The target is a MoaD/ThiS family protein from Thermogladius, or possibly one domain of it. Its site consists mostly of strands and adjoining loops, mixing greasy side chains with polar groups.

Target sequence: MPRVKFMLWLKDKTGVSEEFISAGSLSELVNTLSSKYRVLDELYRRGELIVLVNGVSVNPAAPVSLKEEDEVVLLPPVSGG

The binder is an antibody Fv, numbered sequentially along each chain rather than by an antibody convention.

Starting heavy and light chains: VH: QVQLVQSGAEVKKPGSSVKVSCKASGGKIEDYLLSWVRQAPGQGLEWMGWIFLVIDKANYAQKFQGRVIITADESSNTAYMELNSLKSEDTAVYYCAKLEFLTNSPNYPHAAFTLGIWGQGTMVTVSS VL: DIVLTQTPLSLPVSLGDQASISCRSSQSLDDYYLSGGPHWYLQKPGQSPKLLIYKTSSRASGVPDRFSGSGSGTDFTLKISRVEAEDLGVYFCSQTTQGFESTFGAGTKLELK

Modelled complex:
């Protein structure tokens, strides 16, 4: 299962720093997490959910396949404000 | 408001090294992606690399790989760029710049990462 | 690597003129969620670059509405509807990759005739 890491203040809202999610695609993973965590749903709908797959920024809605060994990092907006 | 203040101008000999500092105020550098960009006299802007403490990584442009080291000191809220084995063509103004997440809320497709906050620049002159 | 080609390199104007600056990319900049661009900067003499436009057409905070950006694919334009003295300087287009790497056009110098 892909490993999901919640960075910065997201982990305070999710209550965990990481989680393994059964998902074959990024869109499936994001839908699962958005259903589970209101904060992630809100960021996703506003286009403010930052998603890194193995260190590369990707569109969370893109048709990206996920492998068992993939690391997905979720970040809130990282602006200086 | 976030501000980036850089160290003063330097004159260096070929073969030496320079270390330029970039001190942040109005925020903490452990939350930033800081890029280094240089501009030779009369020339355009050239990206050198970044440091992103949130994911504990630095990344360098291929041209500078092996010569540039980008670091940060959280206790002083300061980032550093060190360029080694200096040549005359390294004469330039060196900028640090903070990556911003910008959105024209609620305009989802218009959100972007861009270098929104720049230091004042540091002139480095390499002459024999 | 994405190459950005700006035209013209020099654009002489009178105050009050319209100005138009082109940025052409070597690859499409469409469909890059939070990456891509182009972004536009103004660098006045002796100053660092300042962001004007991000993601093709969005104005940064405090940027007057006489600045507008447009385009898609590989062809993009920055327009200034009525040039003021404070608008003089060098304009750069830029893009940011998914790995947070930036590239820049060569610049367009907006200057008085």
């Amino acid at each position: 299962m892909p490993r999901v890491k919640f960075m910065l203040w997201l982990k305070d809202k999710t209550g965990v720093s990481e989680e393994f999610i059964s998902a074959g695609s990024l869109s499936e993973l994001v839908n699962t997490l958005s259903s589970k965590y209101r904060v992630l749903d809100e960021l996703y709908r506003r286009g403010e959910l930052i998603v890194l797959v193995n260190g590369v920024s990707v569109n969370p809605a893109a048709p990206v396949s996920l492998k068992e060994e993939d690391e997905v990092v979720l970040l809130p907006p990282v602006s200086g404000g | 408001q976030v501000q980036l203040v850089q160290s003063g101008a330097e004159v260096k000999k070929p073969g030496s090294s320079v270390k330029v500092s970039c001190k942040a105020s109005g925020g903490k550098i452990e939350d930033y992606l800081l890029s280094w960009v240089r501009q030779a006299p009369g020339q355009g802007l050239e990206w050198m690399g970044w440091i992103f403490l949130v994911i504990d990584k630095a990344n360098y442009a291929q041209k500078f790989q092996g010569r540039v080291i980008i670091t940060a000191d959280e206790s002083s809220n300061t980032a550093y760029m060190e360029l080694n084995s200096l040549k005359s063509e390294d004469t330039a103004v060196y900028y640090c710049a903070k990556l911003e997440f910008l959105t024209n809320s609620p305009n989802y497709p218009h959100a972007a990462f861009t270098l929104g906050i720049w230091g004042q620049g540091t002139m480095v002159t390499v002459s024999s | 690597d994405i190459v950005l080609t700006q035209t013209p390199l020099s654009l002489p104007v009178s105050l009050g003129d319209q100005a138009s600056i082109s940025c052409r990319s070597s690859q499409s900049l469409d469909d890059y969620y939070l990456s891509g661009g182009p972004h536009w900067y103004l660098q006045k003499p002796g100053q660092s670059p300042k962001l004007l436009i991000y993601k093709t057409s969005s104005r940064a905070s405090g940027v007057p509405d006489r600045f507008s950006g447009s385009g898609s694919g590989t062809d993009f334009t920055l327009k200034i509807s009525r040039v003021e003295a404070e608008d003089l300087g060098v304009y750069f287009c830029s893009q940011t990759t998914q790995g947070f790497e930036s590239t820049f056009g060569a610049g367009t110098k907006l200057e008085l005739k």

All structures and binding changes here are computed, not measured in a laboratory. Each round makes substitutions in the template, the best design so far, and is judged against it.

## Round 1: heavy 113, light 33 and 34

Under heavy Phe113Leu with light Tyr33Phe and Leu34Pro, the interface is predicted to become weaker. Heavy Phe113 and light Leu34 originally rest against target Ile50, while light Tyr33 hydrogen-bonds to the target Leu49 backbone. Phenylalanine lacks that hydroxyl and proline constrains a loop, but the variant cannot be placed reliably, so the cause is uncertain. The template stays.

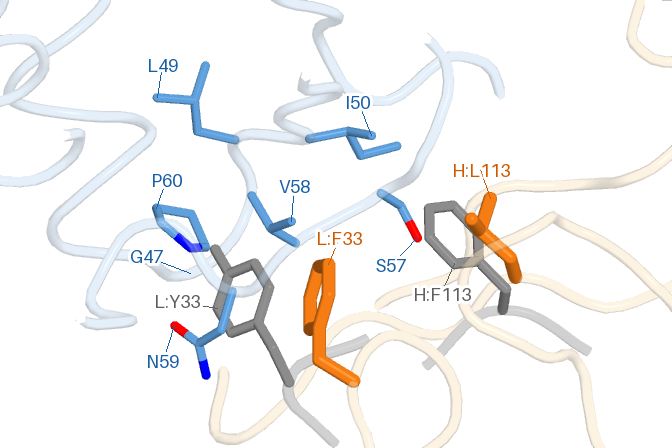
Light Tyr33Phe and heavy Phe113Leu near target Leu49 and Ile50, with old side chains gray, new ones orange and target residues blue. These views use one predicted model apiece and draw its polar contacts as dashes; a bond that most other predictions lack is treated as absent in the text.

## Round 2: heavy 101, 113 and 115

Were the binder to take on heavy Phe101Tyr, Phe113Trp and Leu115Met, the expected result would be improved binding. In CDR-H3, position 101 trades target Glu48 for Ile50 and Val78, plausibly better company for an aromatic ring. Trp113 only grazes target Ile50 and Ser57, and position 115 remains without a lasting contact. All three carry forward, sharing the credit.

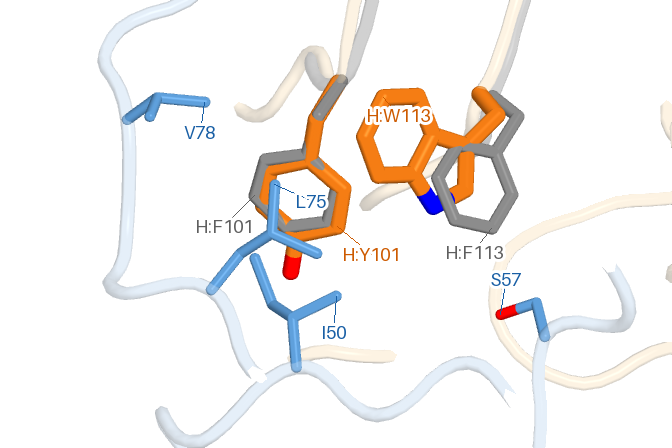
Heavy Phe101Tyr and Phe113Trp near target Ile50 and Val78, with the old binder overlaid on the new pose.

## Round 3: heavy 55 and 101, light 34

For predicted binding, heavy Ile55Leu and Tyr101Lys with light Leu34Ala are detrimental. The binder shifts, and heavy 55 leaves target Asn54 and Glu71 for Met7. Heavy Lys101 keeps target Ile50 but loses Val78, perhaps because a charged, flexible chain covers greasy surface poorly. Light 34 loses its faint touch on target Ser57. None is kept.

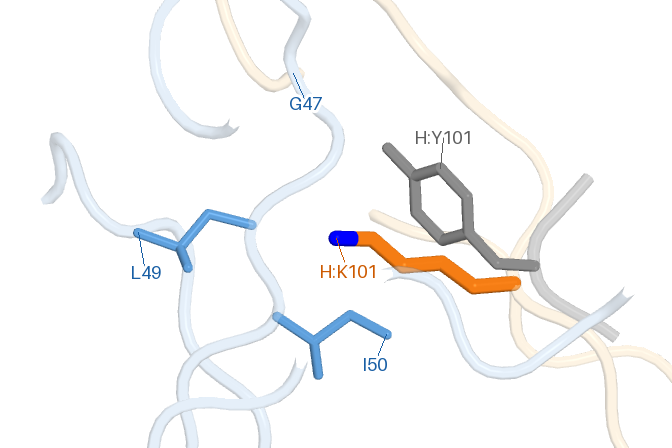
Heavy Tyr101Lys near target Ile50, with the old binder overlaid on the new pose.

## Round 4: light 100

Binding-wise, the light Phe100Asn variant is predicted to be impaired. In CDR-L3, phenylalanine lies across target Leu52, Gly55 and Ser57. Asparagine exchanges this for a hydrogen bond to the Gly55 backbone, apparently too little compensation for the ring. Light Gln98 also loses a bond to the target Ser57 backbone. Phenylalanine stays.

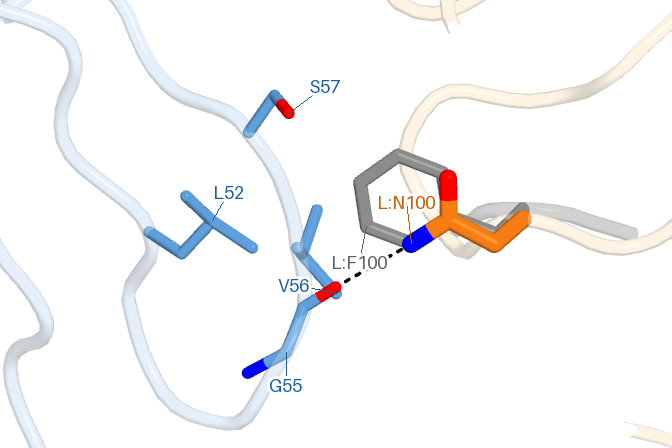
Light Phe100Asn near target Leu52, Gly55 and Ser57.

## Round 5: light 100

The light Phe100Val variant's affinity is estimated to be far lower than the template's. No dependable binding arrangement emerges. Valine is short and branched, so it may fail to span target Leu52, Gly55 and Ser57, and its side chain offers no hydrogen bond. The template stands.

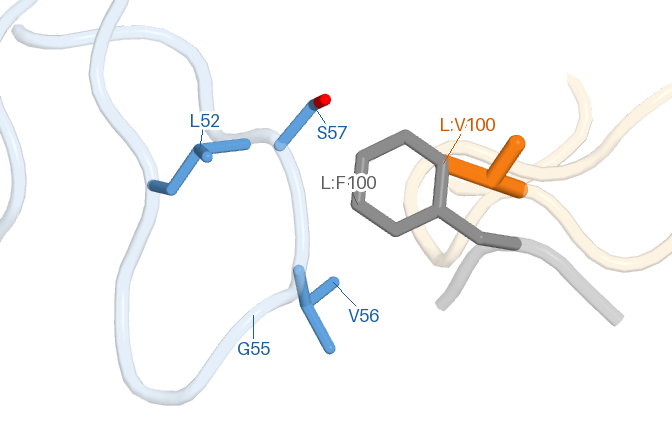
Light Phe100Val near target Leu52, Gly55 and Ser57.

## Round 6: heavy 102, light 100

Under heavy Leu102Thr and light Phe100His, the modelled interface becomes stronger. Heavy 102 gives up its contact with target Gly80. Light His100 keeps a ring against target Leu52 and hydrogen-bonds to the Gly55 backbone, combining features of phenylalanine and asparagine. Both substitutions enter the template.

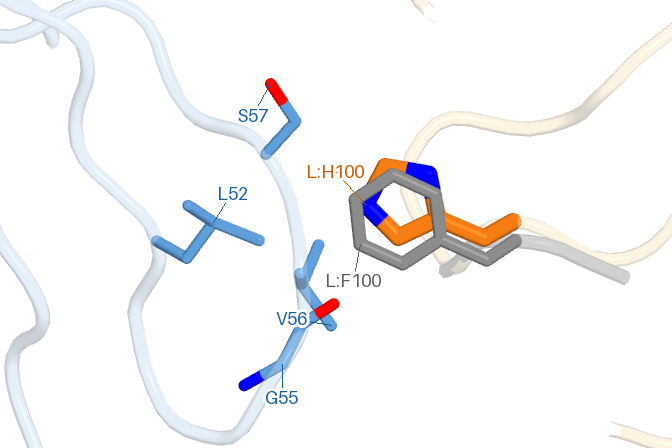
Light Phe100His near target Leu52 and Gly55.

## Round 7: light 100

Were the binder to take on light His100Phe, the predicted result would be a loss of binding. Phenylalanine meets target Leu52 and Ser57 but cannot keep the Gly55 bond, and heavy Asp31 leaves target Met7. This isolates histidine's advantage here, probably that of a ring able to hydrogen-bond. Histidine stays.

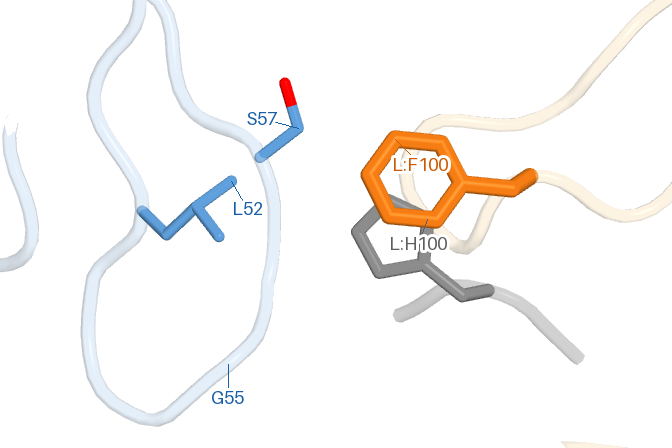
Light His100Phe near target Leu52, Gly55 and Ser57.

## Round 8: heavy 104

For computed binding, heavy Asn104Tyr is beneficial. Neither residue touches the target consistently, so the effect seems indirect. The binder repositions, and heavy Tyr101 gains target Leu8, Leu75 and a hydrogen bond to the Pro76 backbone. Some light-chain contacts lapse, including His100 with target Leu52. Tyr104 carries forward.

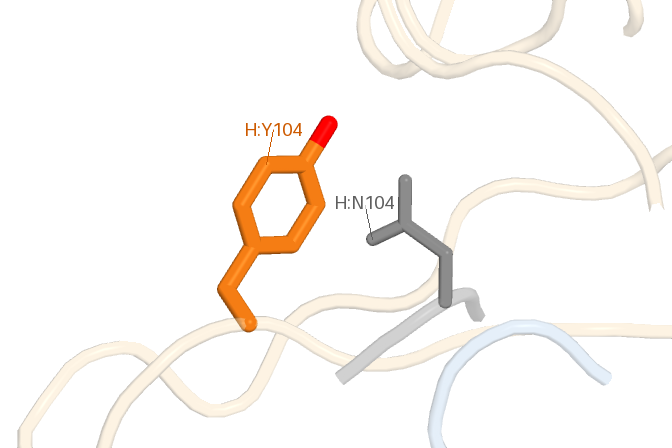
Heavy Asn104Tyr, with the old binder overlaid on the new pose and no target residue close enough to draw.

## Round 9: heavy 107 and 109

Binding-wise, the heavy Asn107Tyr and Pro109Ala variant is predicted to be essentially unchanged. Position 107 loses marginal contact with target Arg46 and Gly47. Proline sits against target Gly47 and Pro60, whereas the smaller alanine just brushes Gly47. Light-chain gains at target Ser57 and Val58 may offset the losses. Neither substitution is adopted.

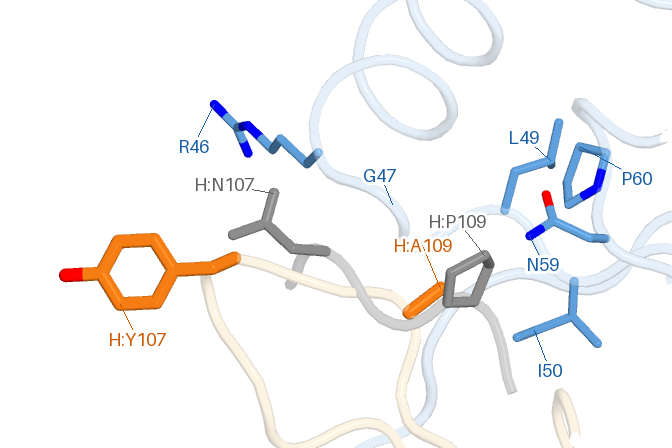
Heavy Pro109Ala and Asn107Tyr near target Arg46, Gly47 and Pro60.

## Round 10: heavy 52 and 102, light 33

With heavy Phe52Leu and Thr102Leu plus light Tyr33Phe, affinity is estimated to be far below the template's. In CDR-H2, position 52 moves from target Val73 to Met7. Heavy 102 remains peripheral, and light Phe33 gains target Val58 and Asn59. The shifted binder forms a salt bridge from heavy Glu30 to target Lys11, but heavy Tyr101 loses target Leu8, Leu75 and Pro76, possibly the greater cost. The template stays.

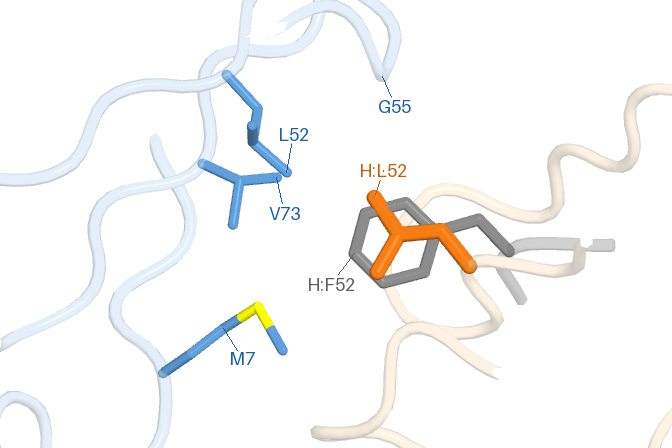
Heavy Phe52Leu near target Met7 and Val73.

## Round 11: heavy 57 and 102

Under heavy Lys57Thr and Thr102Val, the interface is expected to become much weaker. Heavy Lys57 skims target Asn54, and heavy Thr102 skims target Val78 and Ser79. Neither replacement holds a contact, and the binder docks differently. Such faint contacts do not explain so large a loss. Both substitutions are dropped.

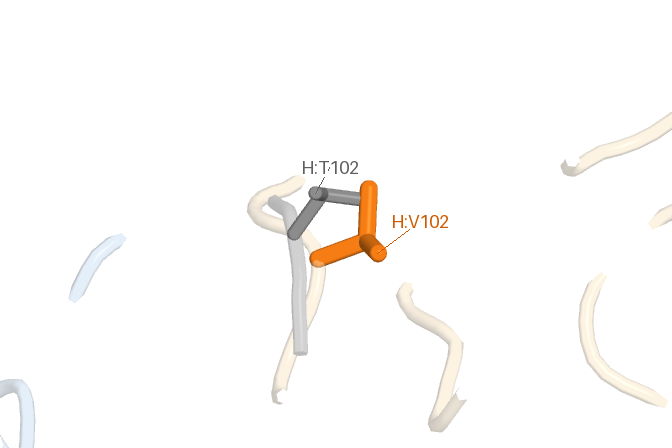
Heavy Thr102Val, with the old binder overlaid on the new pose and no target residue near enough to show.

## Round 12: heavy 111

Were the binder to take on heavy Ala111Phe, predicted binding would stay about the same. The ring settles against target Ile50, which alanine hardly reaches. However, the binder shifts, and losses such as heavy Tyr101 at target Leu8 may cancel the gains. Alanine stays.

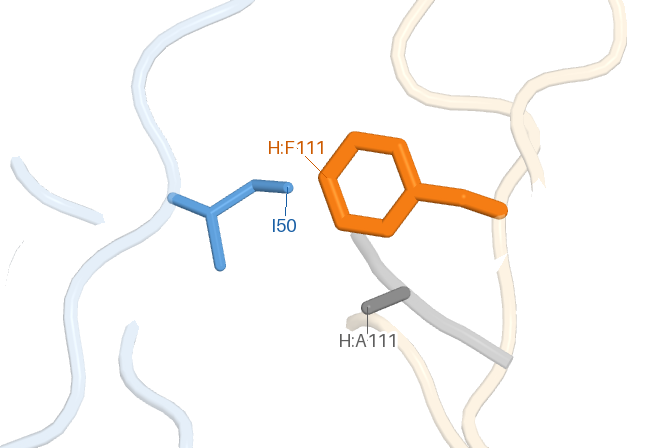
Heavy Ala111Phe beside target Ile50.

## Round 13: light 100

For predicted binding, light His100Phe in the present template is strongly detrimental. Contact with target Leu52 and Ser57 again replaces the Gly55 bond. The binder also moves, and its CDR-H3 gives up contacts with target Leu8, Ile50 and Pro60, which may explain the larger penalty. Histidine is retained.

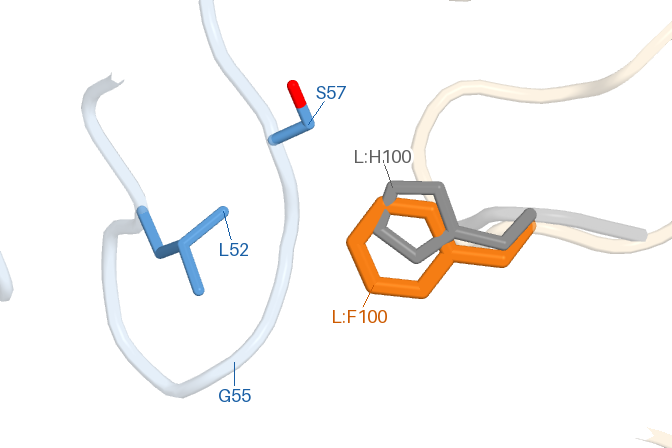
Light His100Phe near target Leu52, Gly55 and Ser57, with the old binder overlaid on the new pose.

## Round 14: heavy 110, light 38 and 100

Binding-wise, the variant with heavy His110Tyr and light Pro38Leu and His100Phe is predicted to be improved. Heavy 110 goes from grazing target Ile50 to lying against Val58 and Asn59. Light 38 has no regular contact either way. In the adjusted pose, light Phe100 covers target Leu52, Gly55 and Ser57. Since His100Phe alone is unfavorable, its companions apparently change the context, though their roles cannot be separated. All three carry forward.

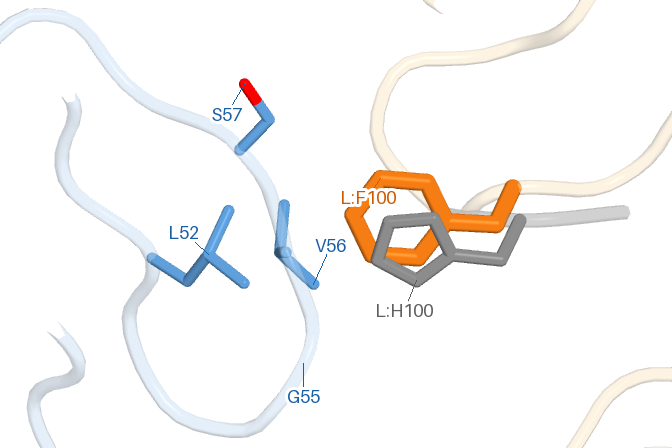
Light His100Phe near target Leu52, Gly55, Val56 and Ser57.

## Round 15: heavy 52 and 109

The heavy Phe52Val and Pro109Ser variant's affinity is estimated to be much lower than the template's. Phe52 spans target Met7, Leu52 and Val73, a hydrophobic patch that valine seems too short to reach. Position 109 loses its backbone hydrogen bond to target Asn59, and the shift pulls heavy Tyr104 off target Gly47. Either substitution could be responsible, and the template stands.

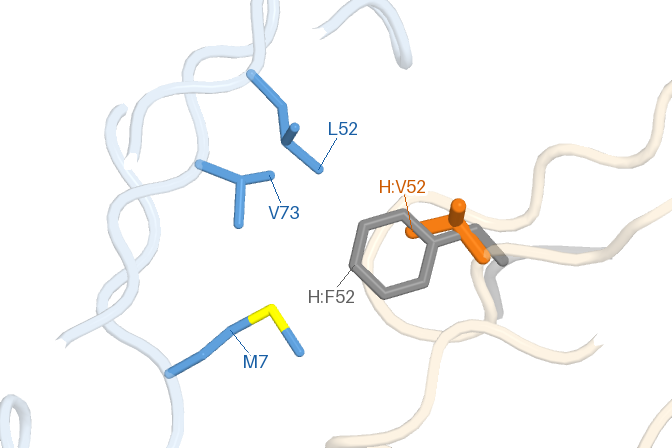
Heavy Phe52Val near target Met7, Leu52 and Val73.

## Round 16: heavy 101, light 99 and 100

Under heavy Tyr101Ser with light Gly99Arg and Phe100Ile, the modelled interface becomes far weaker. Heavy Ser101 gains hydrogen bonds to the target Val78 backbone but loses Leu75 and the Pro76 bond. Light Arg99 reaches target Val56, whereas glycine only skirts Gly55, and light Ile100 holds none of phenylalanine's contacts. The gains seemingly cannot replace the rings. None is kept.

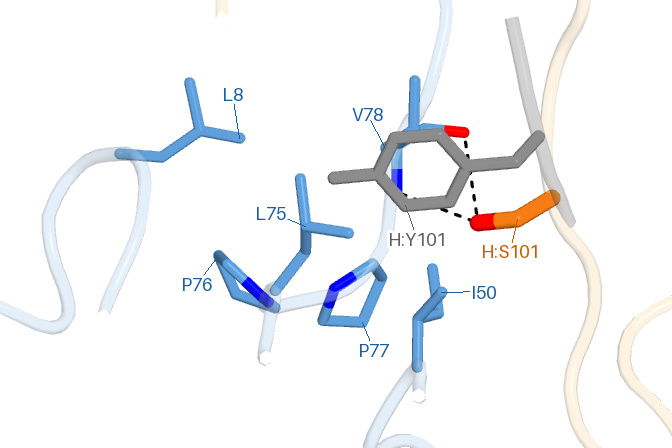
Heavy Tyr101Ser near target Ile50, Leu75, Pro76 and Val78.

## What this target wants

The best design comes from round 14 and is predicted to bind far better than the start, with a confidently modelled interface. It carries heavy Phe101Tyr, Leu102Thr, Asn104Tyr, His110Tyr, Phe113Trp and Leu115Met, plus light Pro38Leu.

Final heavy and light chains: VH: QVQLVQSGAEVKKPGSSVKVSCKASGGKIEDYLLSWVRQAPGQGLEWMGWIFLVIDKANYAQKFQGRVIITADESSNTAYMELNSLKSEDTAVYYCAKLEYTTYSPNYPYAAWTMGIWGQGTMVTVSS VL: DIVLTQTPLSLPVSLGDQASISCRSSQSLDDYYLSGGLHWYLQKPGQSPKLLIYKTSSRASGVPDRFSGSGSGTDFTLKISRVEAEDLGVYFCSQTTQGFESTFGAGTKLELK

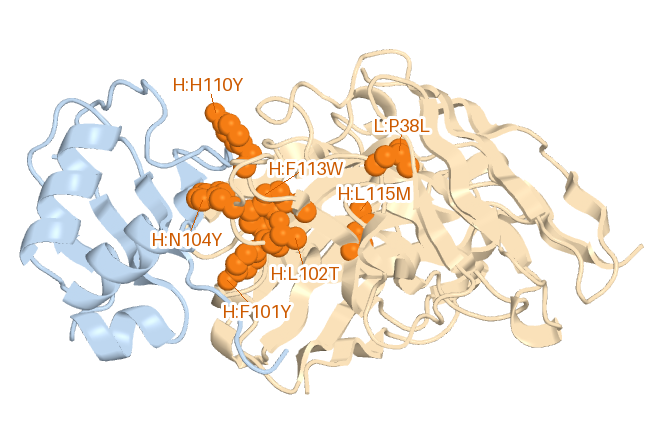
The final complex, with the target pale blue, the binder pale orange and side chains that differ from the start as orange spheres.

The predictions favor aromatic rings over the target's hydrophobic surface, supported by hydrogen bonds to its backbone. Heavy Tyr101 covers target Ile50, Leu75 and Val78 and bonds to Pro76. Heavy Tyr104, without direct contact when introduced, now lies along target Gly47, Leu49, Ile50 and Pro60 and bonds to the Gly47, Val51 and Val58 backbones. Heavy Phe52 covers target Met7, Leu52 and Val73, and heavy Tyr110 meets target Val58 and Asn59. Heavy Trp113 and light Gln98 hydrogen-bond to target Ser57.

At light 100, the predictions favor a ring beside target Leu52 and Gly55: histidine in the intermediate templates, with phenylalanine accommodated in the final one. They disfavor asparagine or valine there, and designs that remove the ring at heavy 52 or 101, although those removals always come with other substitutions. Added bulk at target Ile50 or a new salt bridge does not by itself ensure better predicted binding, so each gain must be weighed against the contacts lost as the binder moves.